# Substitutions in a minibinder against a cyclic nucleotide-binding domain-containing protein

Target, a cyclic nucleotide-binding domain-containing protein from Euteleostomi: MMRTGLIKHAEYMEFLKSVPTFQGLPEEILSKLADVLEETHYEDGEYIIRQGARGDTFFIISKGKVNVTREDSPSEDPVYLRALGKGDWFGEKALQGEDIRTANVIAAEAVTCLVIDRDSFKHLIGGLEDVSSKGYEDAGAKAK

Starting minibinder, 67 residues: PSPEELRQERIEAAALGVHFYFMINSAEFSMDELIYRAIMKARRKGFSEDDIDKAISLALEWFYKSQ

Predicted complex (target, then binder):
Amino acid sequence: MMRTGLIKHAEYMEFLKSVPTFQGLPEEILSKLADVLEETHYEDGEYIIRQGARGDTFFIISKGKVNVTREDSPSEDPVYLRALGKGDWFGEKALQGEDIRTANVIAAEAVTCLVIDRDSFKHLIGGLEDVSSKGYEDAGAKAK
Amino acid sequence: PSPEELRQERIEAAALGVHFYFMINSAEFSMDELIYRAIMKARRKGFSEDDIDKAISLALEWFYKSQ
């Protein structure tokens, strides 16, 4: 709480501009994205996502590395799928409306992630997407 | 904000959603298929054809700059 949002916002903006996936976005859009990101931290070995758990968050790795694993059946040991590092992202199925995690994501060292939840994402990409048939082209100051 | 500013913000918000849609799905589906699906999704949300064109064009511009 003591750190200002302006300092974190500037740091997130610089990070987003460094990630190929986001570098093509206009600065105004990156600023809106930075406004809704939350920073999270994980220790070596900590599960960030557990397969089968409910989750609604999307993660971008800003520091460290993670391993992705999956159990193909309840009786089998997890299978290693891939490693991800700075600038990579995971948990994106939550943005497509899926509630159940399909893989484990485990910190392989100290990790920092920038996180957005589904509700914040929906608000960012269209505050009116759930209102279907009314004349939204006429929605001025009254449309809240 | 003016009505035109609100319309532009709505178009840009939609374009950001389409950009994420392209980012997430481009390894599994062709861009032609993703564009078609994005258009259909925007139609269901009540966007005009002109605003859809603008949103898709912005998202494509952003996506290819992010290559």

The site is largely hydrophobic. Binder helix 1 lays Leu16, Phe20, Met23 and Ile24 along a target surface that includes Phe22, Leu25, Trp89, Leu95 and Ile125, while Trp62 and Ser66 reach in from binder helix 3.

All structures and outcomes here come from computation rather than experiment. Each variant is made from the template, the best binder so far.

## Met23 to Val, Ile24 to His

What follows from these neighboring substitutions in helix 1?

Prediction: Computed binding drops sharply, and no reliable complex emerges. Met23 had touched target Thr21, Phe22 and Trp89, and Ile24 target Glu92 and Leu95. Shortening one and making the other polar probably undermines this packing.

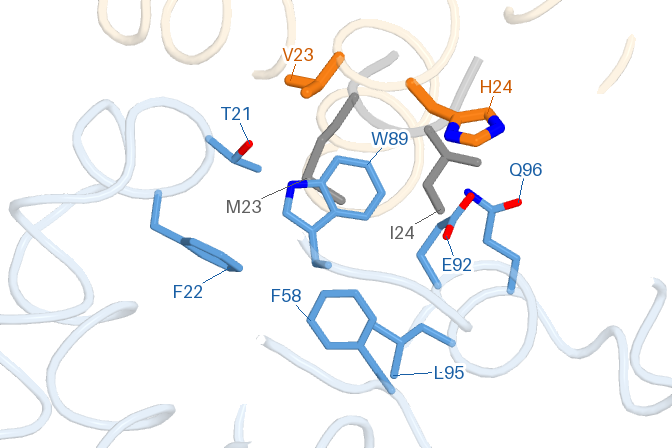
Met23 to Val and Ile24 to His (old gray, new orange), with target Phe22, Trp89 and Leu95 in blue. Each close-up shows one of several predicted models, with close polar atoms joined by dashes; a bond that most other predictions lack is treated as absent in the text.

## Ala14 to Trp, Lys45 to Val

How does the binder fare with tryptophan in helix 1 and valine in helix 2?

Prediction: Computed binding holds level. The binder shifts, Trp14 meets target Leu128, and binder Lys41 reaches target Tyr136, while position 45 stays marginal. The added contacts bring no net benefit.

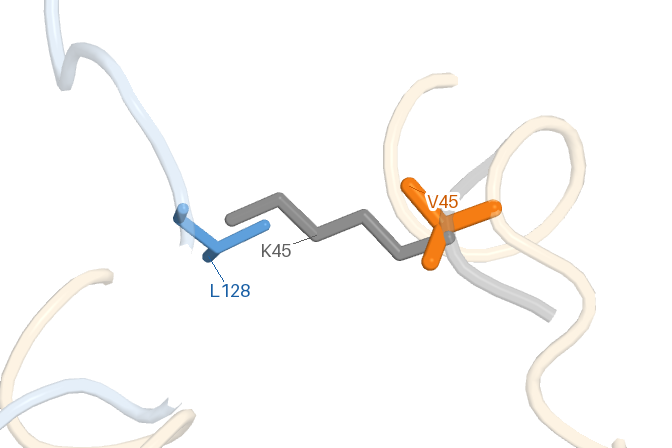
Lys45 to Val, with target Leu128.

## Ile24 to Phe

Does an aromatic ring at this helix 1 position matter?

Prediction: Predicted binding is about the same, so the template stands. The ring adds target Phe58, Trp89 and Gln96 to isoleucine's partners, but binder Phe20 loses target Leu95, perhaps offsetting the gain.

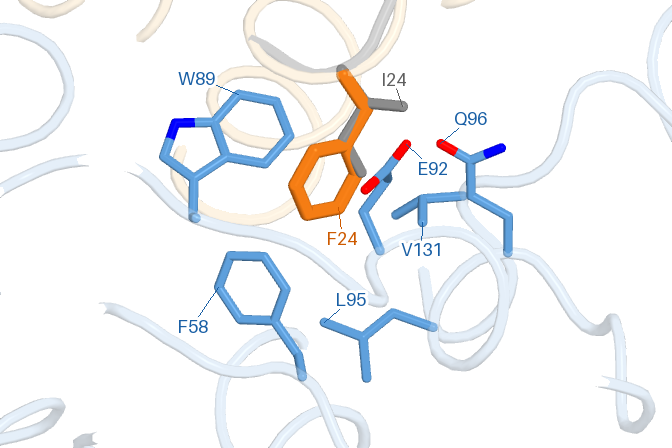
Ile24 to Phe, with target Phe58, Trp89, Leu95 and Gln96.

## Leu16 to Val, Ile24 to Gln

What if helix 1 takes one shorter and one polar side chain?

Prediction: Predicted binding is weaker. Val16 no longer reaches target Leu124, and Gln24 trades target Glu92 and Leu95 for Trp89. Thinner hydrophobic packing seems to outweigh gains in the shifted pose, including a salt bridge from binder Glu12 to target Lys32.

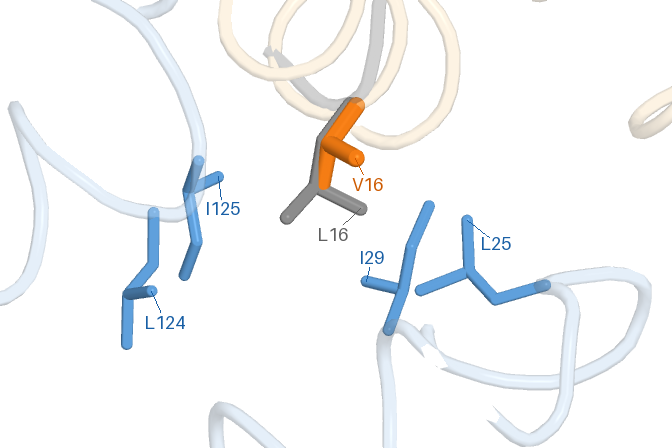
Leu16 to Val, with target Leu25, Ile29, Leu124 and Ile125.

## Ile24 to Phe, Ala42 to Val

What happens when Phe24 comes with a valine in helix 2?

Prediction: Computed binding goes up, and this variant becomes the template. Phe24 makes the same contacts as when tried alone, while Val42 rests against target Val131, where alanine had no steady partner. Since Phe24 alone was neutral, valine's extra hydrophobic reach probably makes the difference, though it may need the ring.

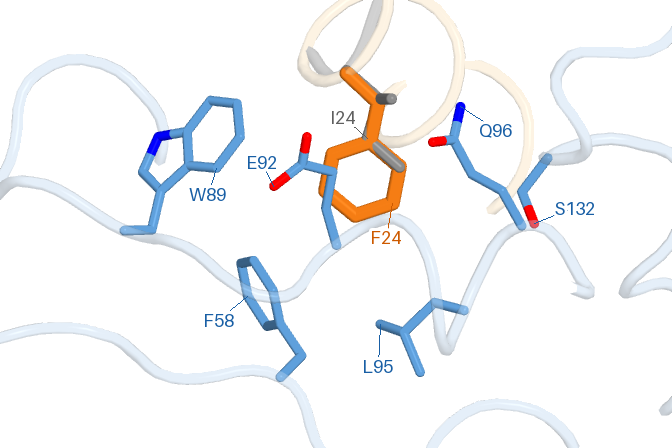
Ile24 to Phe, with target Phe58, Trp89, Glu92 and Leu95.

## Phe24 to Ser

How does serine compare with the ring?

Prediction: Predicted binding is far weaker, with no dependable pose. Small, polar serine presumably cannot cover the surface that Phe24 occupies around target Phe58, Trp89 and Leu95.

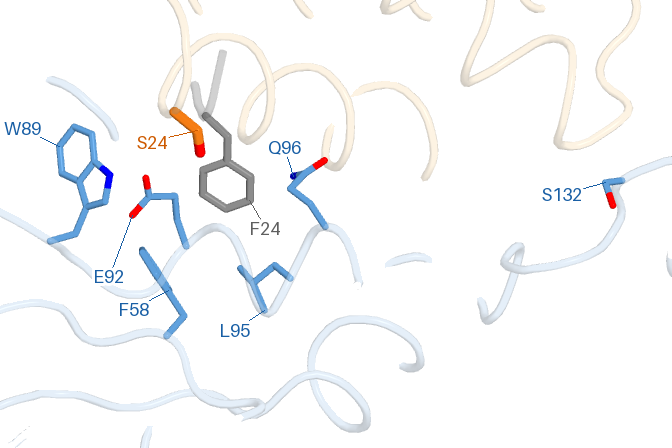
Phe24 to Ser, with target Phe58, Trp89 and Leu95.

## Arg10 to Lys, Gly17 to Val

What do these two helix 1 substitutions do together?

Prediction: Computed binding falls steeply. Neither residue at position 10 holds a contact. Gly17 only grazed the target, whereas Val17 presses on target Gly126, Leu128 and Val131. Its bulk may displace the helix, since binder Ala13 loses target Ile125 and binder Leu16 loses target Leu25.

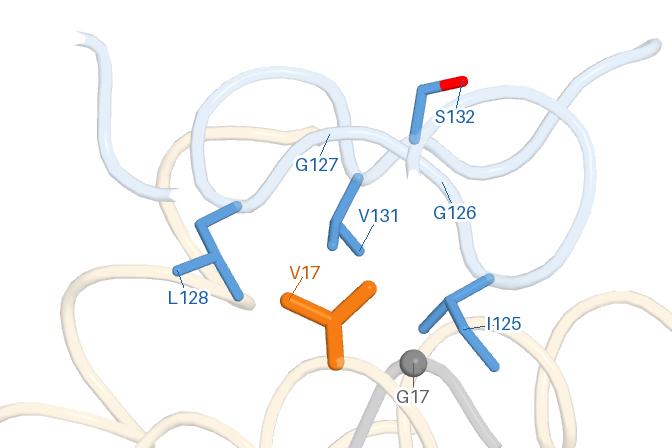
Gly17 to Val, with target Gly126, Leu128 and Val131.

## Gly17 to Glu, Lys45 to Gln

What if helix 1 gains a negative charge and helix 2 loses a positive one?

Prediction: Predicted binding is much weaker. Glu17 lies against target Ile125 and Leu128, unlikely partners for a carboxylate. Gln45 gives up the salt bridge to target Asp130 and most of the packing on target Leu128 that lysine has in this template. Either substitution could be responsible.

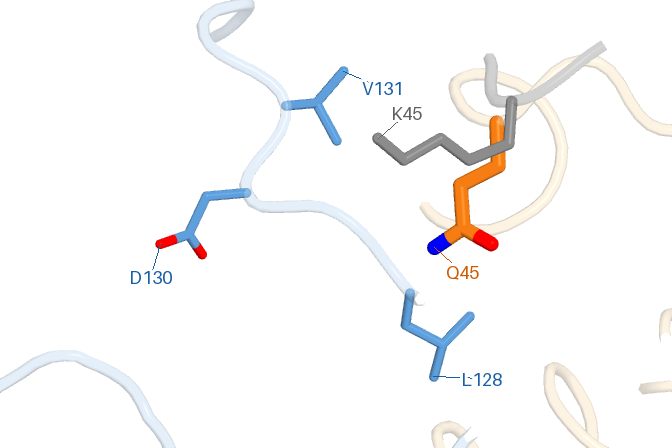
Lys45 to Gln, with target Leu128, Asp130 and Val131.

## His19 to Phe

What comes of exchanging one ring for another in helix 1?

Prediction: Predicted binding is stronger, and Phe19 joins the template. It drops histidine's hydrogen bond to the target Thr21 backbone but stays against target Leu25, which probably suits a nonpolar ring better. As the pose shifts, binder Ser66 moves a hydrogen bond from the backbone of target Pro20 to that of Thr21, and binder Lys45 loses its salt bridge.

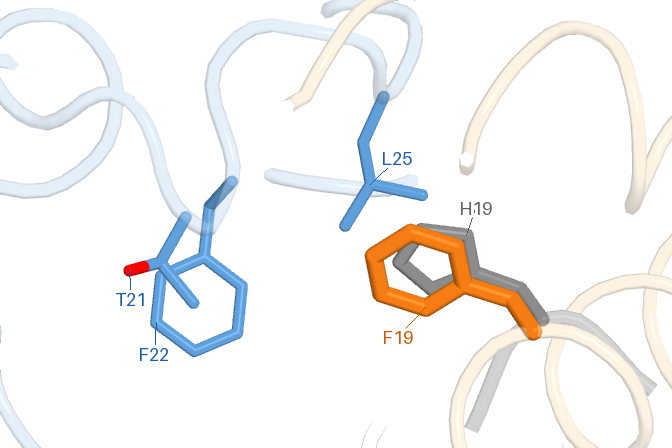
His19 to Phe, with target Thr21, Phe22 and Leu25.

## Phe20 to Trp

How does a larger ring fare at the next position?

Prediction: Computed binding goes far down. Trp20 keeps target Phe22 and Phe121 but exchanges target Leu33 for Phe58, and the binder moves. The indole may fit this space poorly.

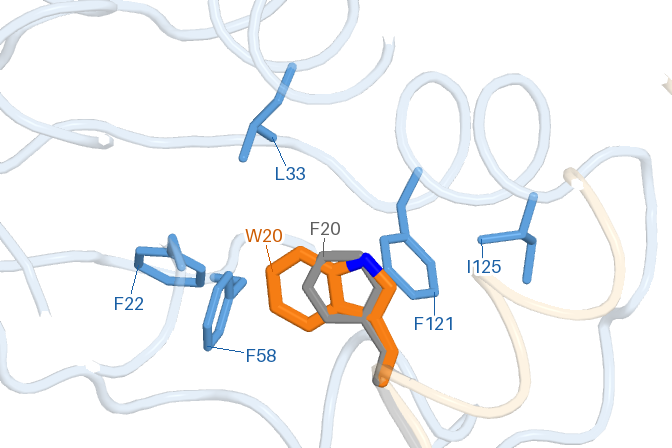
Phe20 to Trp, with target Phe22, Leu33, Phe58 and Phe121.

## Glu28 to Lys, Glu33 to Tyr

What is the effect of replacing glutamates in helices 1 and 2?

Prediction: Computed binding hardly moves. Neither glutamate has a lasting target contact, nor does Lys28, and Tyr33 only brushes target Tyr136. The template is retained.

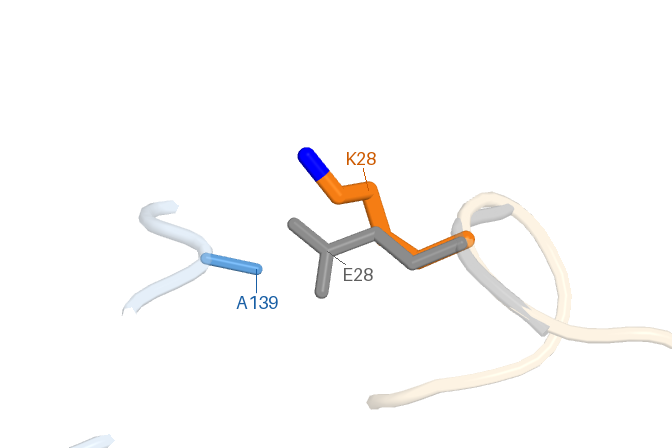
Glu28 to Lys, with target Ala139.

## Phe19 to Arg, Asn25 to Ser

What do arginine and serine bring to helix 1?

Prediction: The pair makes predicted binding far weaker. Arg19 hydrogen-bonds to the target Thr21 backbone but leaves target Leu25, and Ser25 lacks asparagine's hydrogen bond to target Gln96. Binder Ser66 also loses its bonds to the target backbone. Any of these losses may contribute.

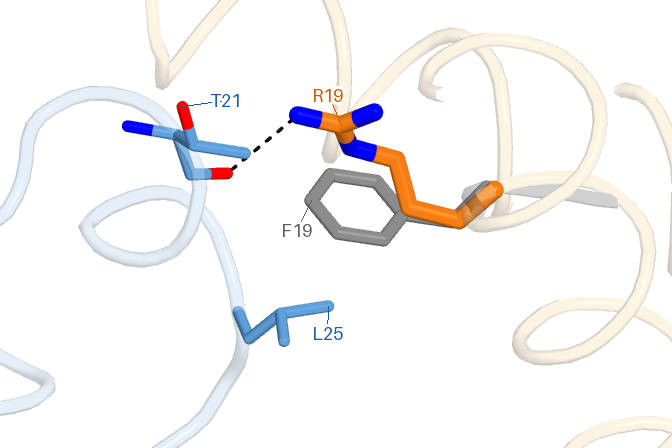
Phe19 to Arg, with target Thr21 and Leu25.

## Gly17 to Tyr

What happens when this helix 1 glycine alone becomes aromatic?

Prediction: Computed binding goes down. Tyr17 leans on target Ile125, which glycine only skimmed, and binder Ala13 loses that residue. Despite new contacts elsewhere, including a restored salt bridge from binder Lys45 to target Asp130, the ring appears to unseat the helix.

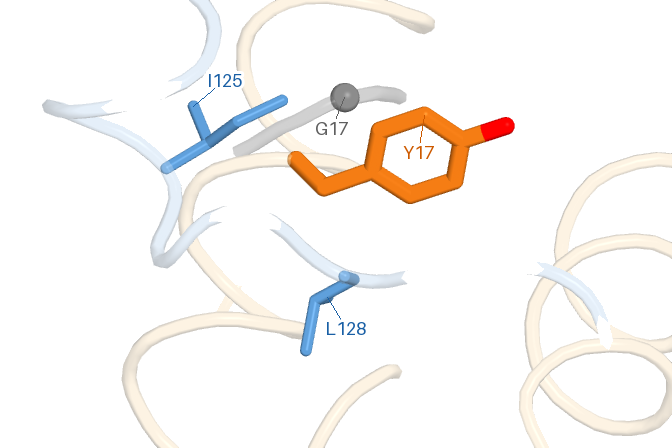
Gly17 to Tyr, with target Ile125 and Leu128.

## Arg10 to Val, Trp62 to Ser

How do smaller side chains in helices 1 and 3 fare?

Prediction: Predicted binding is essentially unchanged, and neither is kept. Val10 remains peripheral. Ser62 loses tryptophan's contact with target Pro26 and Ile29, keeps target Leu25 and hydrogen-bonds to the target Gly24 backbone. That bond and new packing by binder Glu12, Phe19 and Phe20 may compensate.

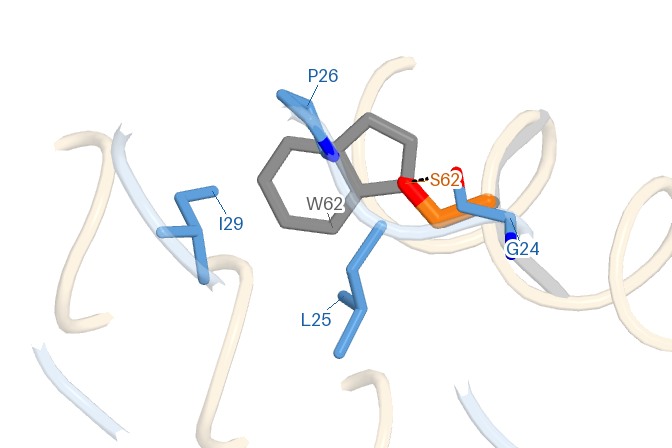
Trp62 to Ser, with target Gly24, Leu25, Pro26 and Ile29.

## Gly46 to Leu

Does leucine in the loop after helix 2 matter?

Prediction: Computed binding stays about the same. Neither residue steadily engages the target, although a shift lets binder Lys45 hydrogen-bond to the target Ile125 backbone.

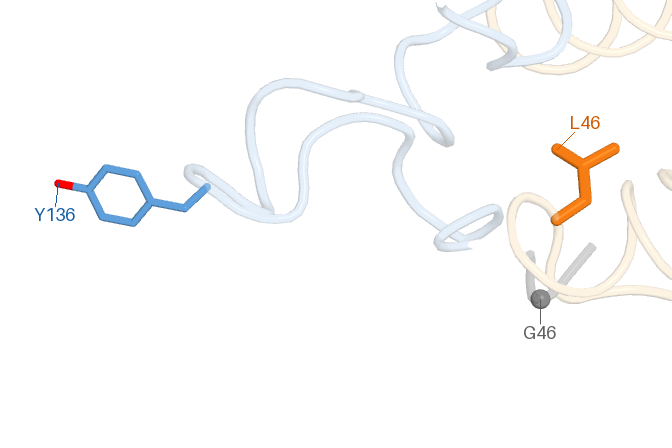
Gly46 to Leu, with target Tyr136.

## Tyr21 to Phe

What does removing a hydroxyl from helix 1 do?

Prediction: It leaves predicted binding much as it was. Unlike tyrosine, Phe21 settles against target Val131 and Ser132. The contacts do not explain why this brings no gain.

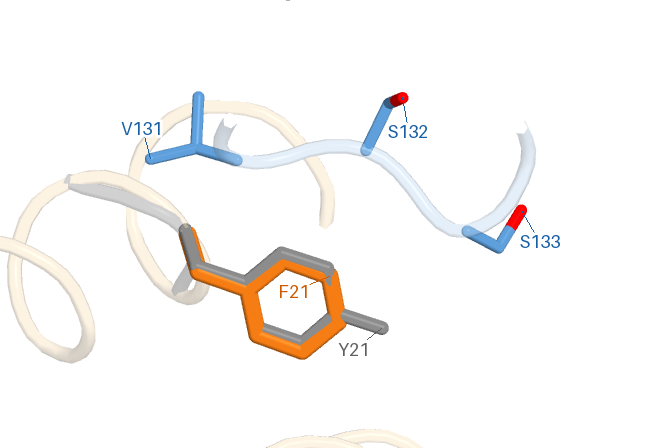
Tyr21 to Phe, with target Val131, Ser132 and Ser133.

## Gly17 to Arg

How does a long, flexible side chain compare with glycine?

Prediction: Predicted binding is weaker. Arg17 lies on target Ile125 and hydrogen-bonds to its backbone, but binder Ala13 loses that residue and binder Leu16 loses target Leu25. Added bulk again seems to displace helix 1.

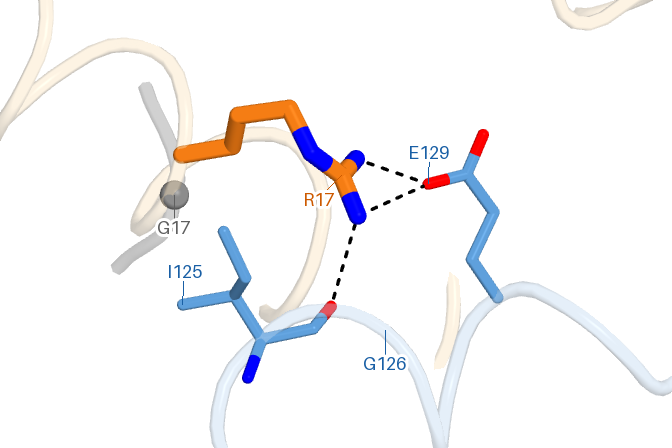
Gly17 to Arg, with target Ile125, Gly126 and Glu129.

## What this target wants from a binder

The best design carries His19 to Phe, Ile24 to Phe and Ala42 to Val, and its predicted binding is far stronger than that of the start.

Final sequence: PSPEELRQERIEAAALGVFFYFMFNSAEFSMDELIYRAIMKVRRKGFSEDDIDKAISLALEWFYKSQ

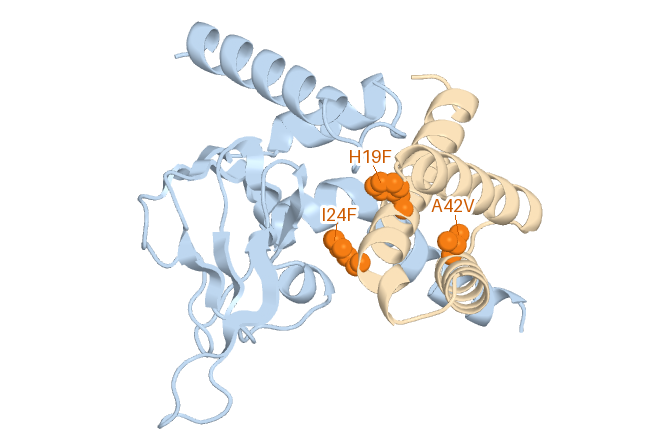
The final complex, with the target pale blue, the binder pale orange and the substituted side chains as orange spheres.

The predictions favor a hydrophobic face on binder helix 1, formed by Leu16, Phe19, Phe20, Met23 and Phe24. Positions 19 and 20 do best with phenylalanine, and position 24 with a sizable nonpolar side chain. Alongside Phe24, binder Val42 usefully extends the packing to target Val131. Binder Asn25 and Ser66 supply hydrogen bonds, though their contributions, like those of Leu16 and Met23, are not isolated.

The predictions disfavor tryptophan at binder position 20, polar residues at 24 and replacement of Gly17, where every variant tried loses computed binding. New contacts are not enough in themselves, particularly when they disturb the seating of helix 1.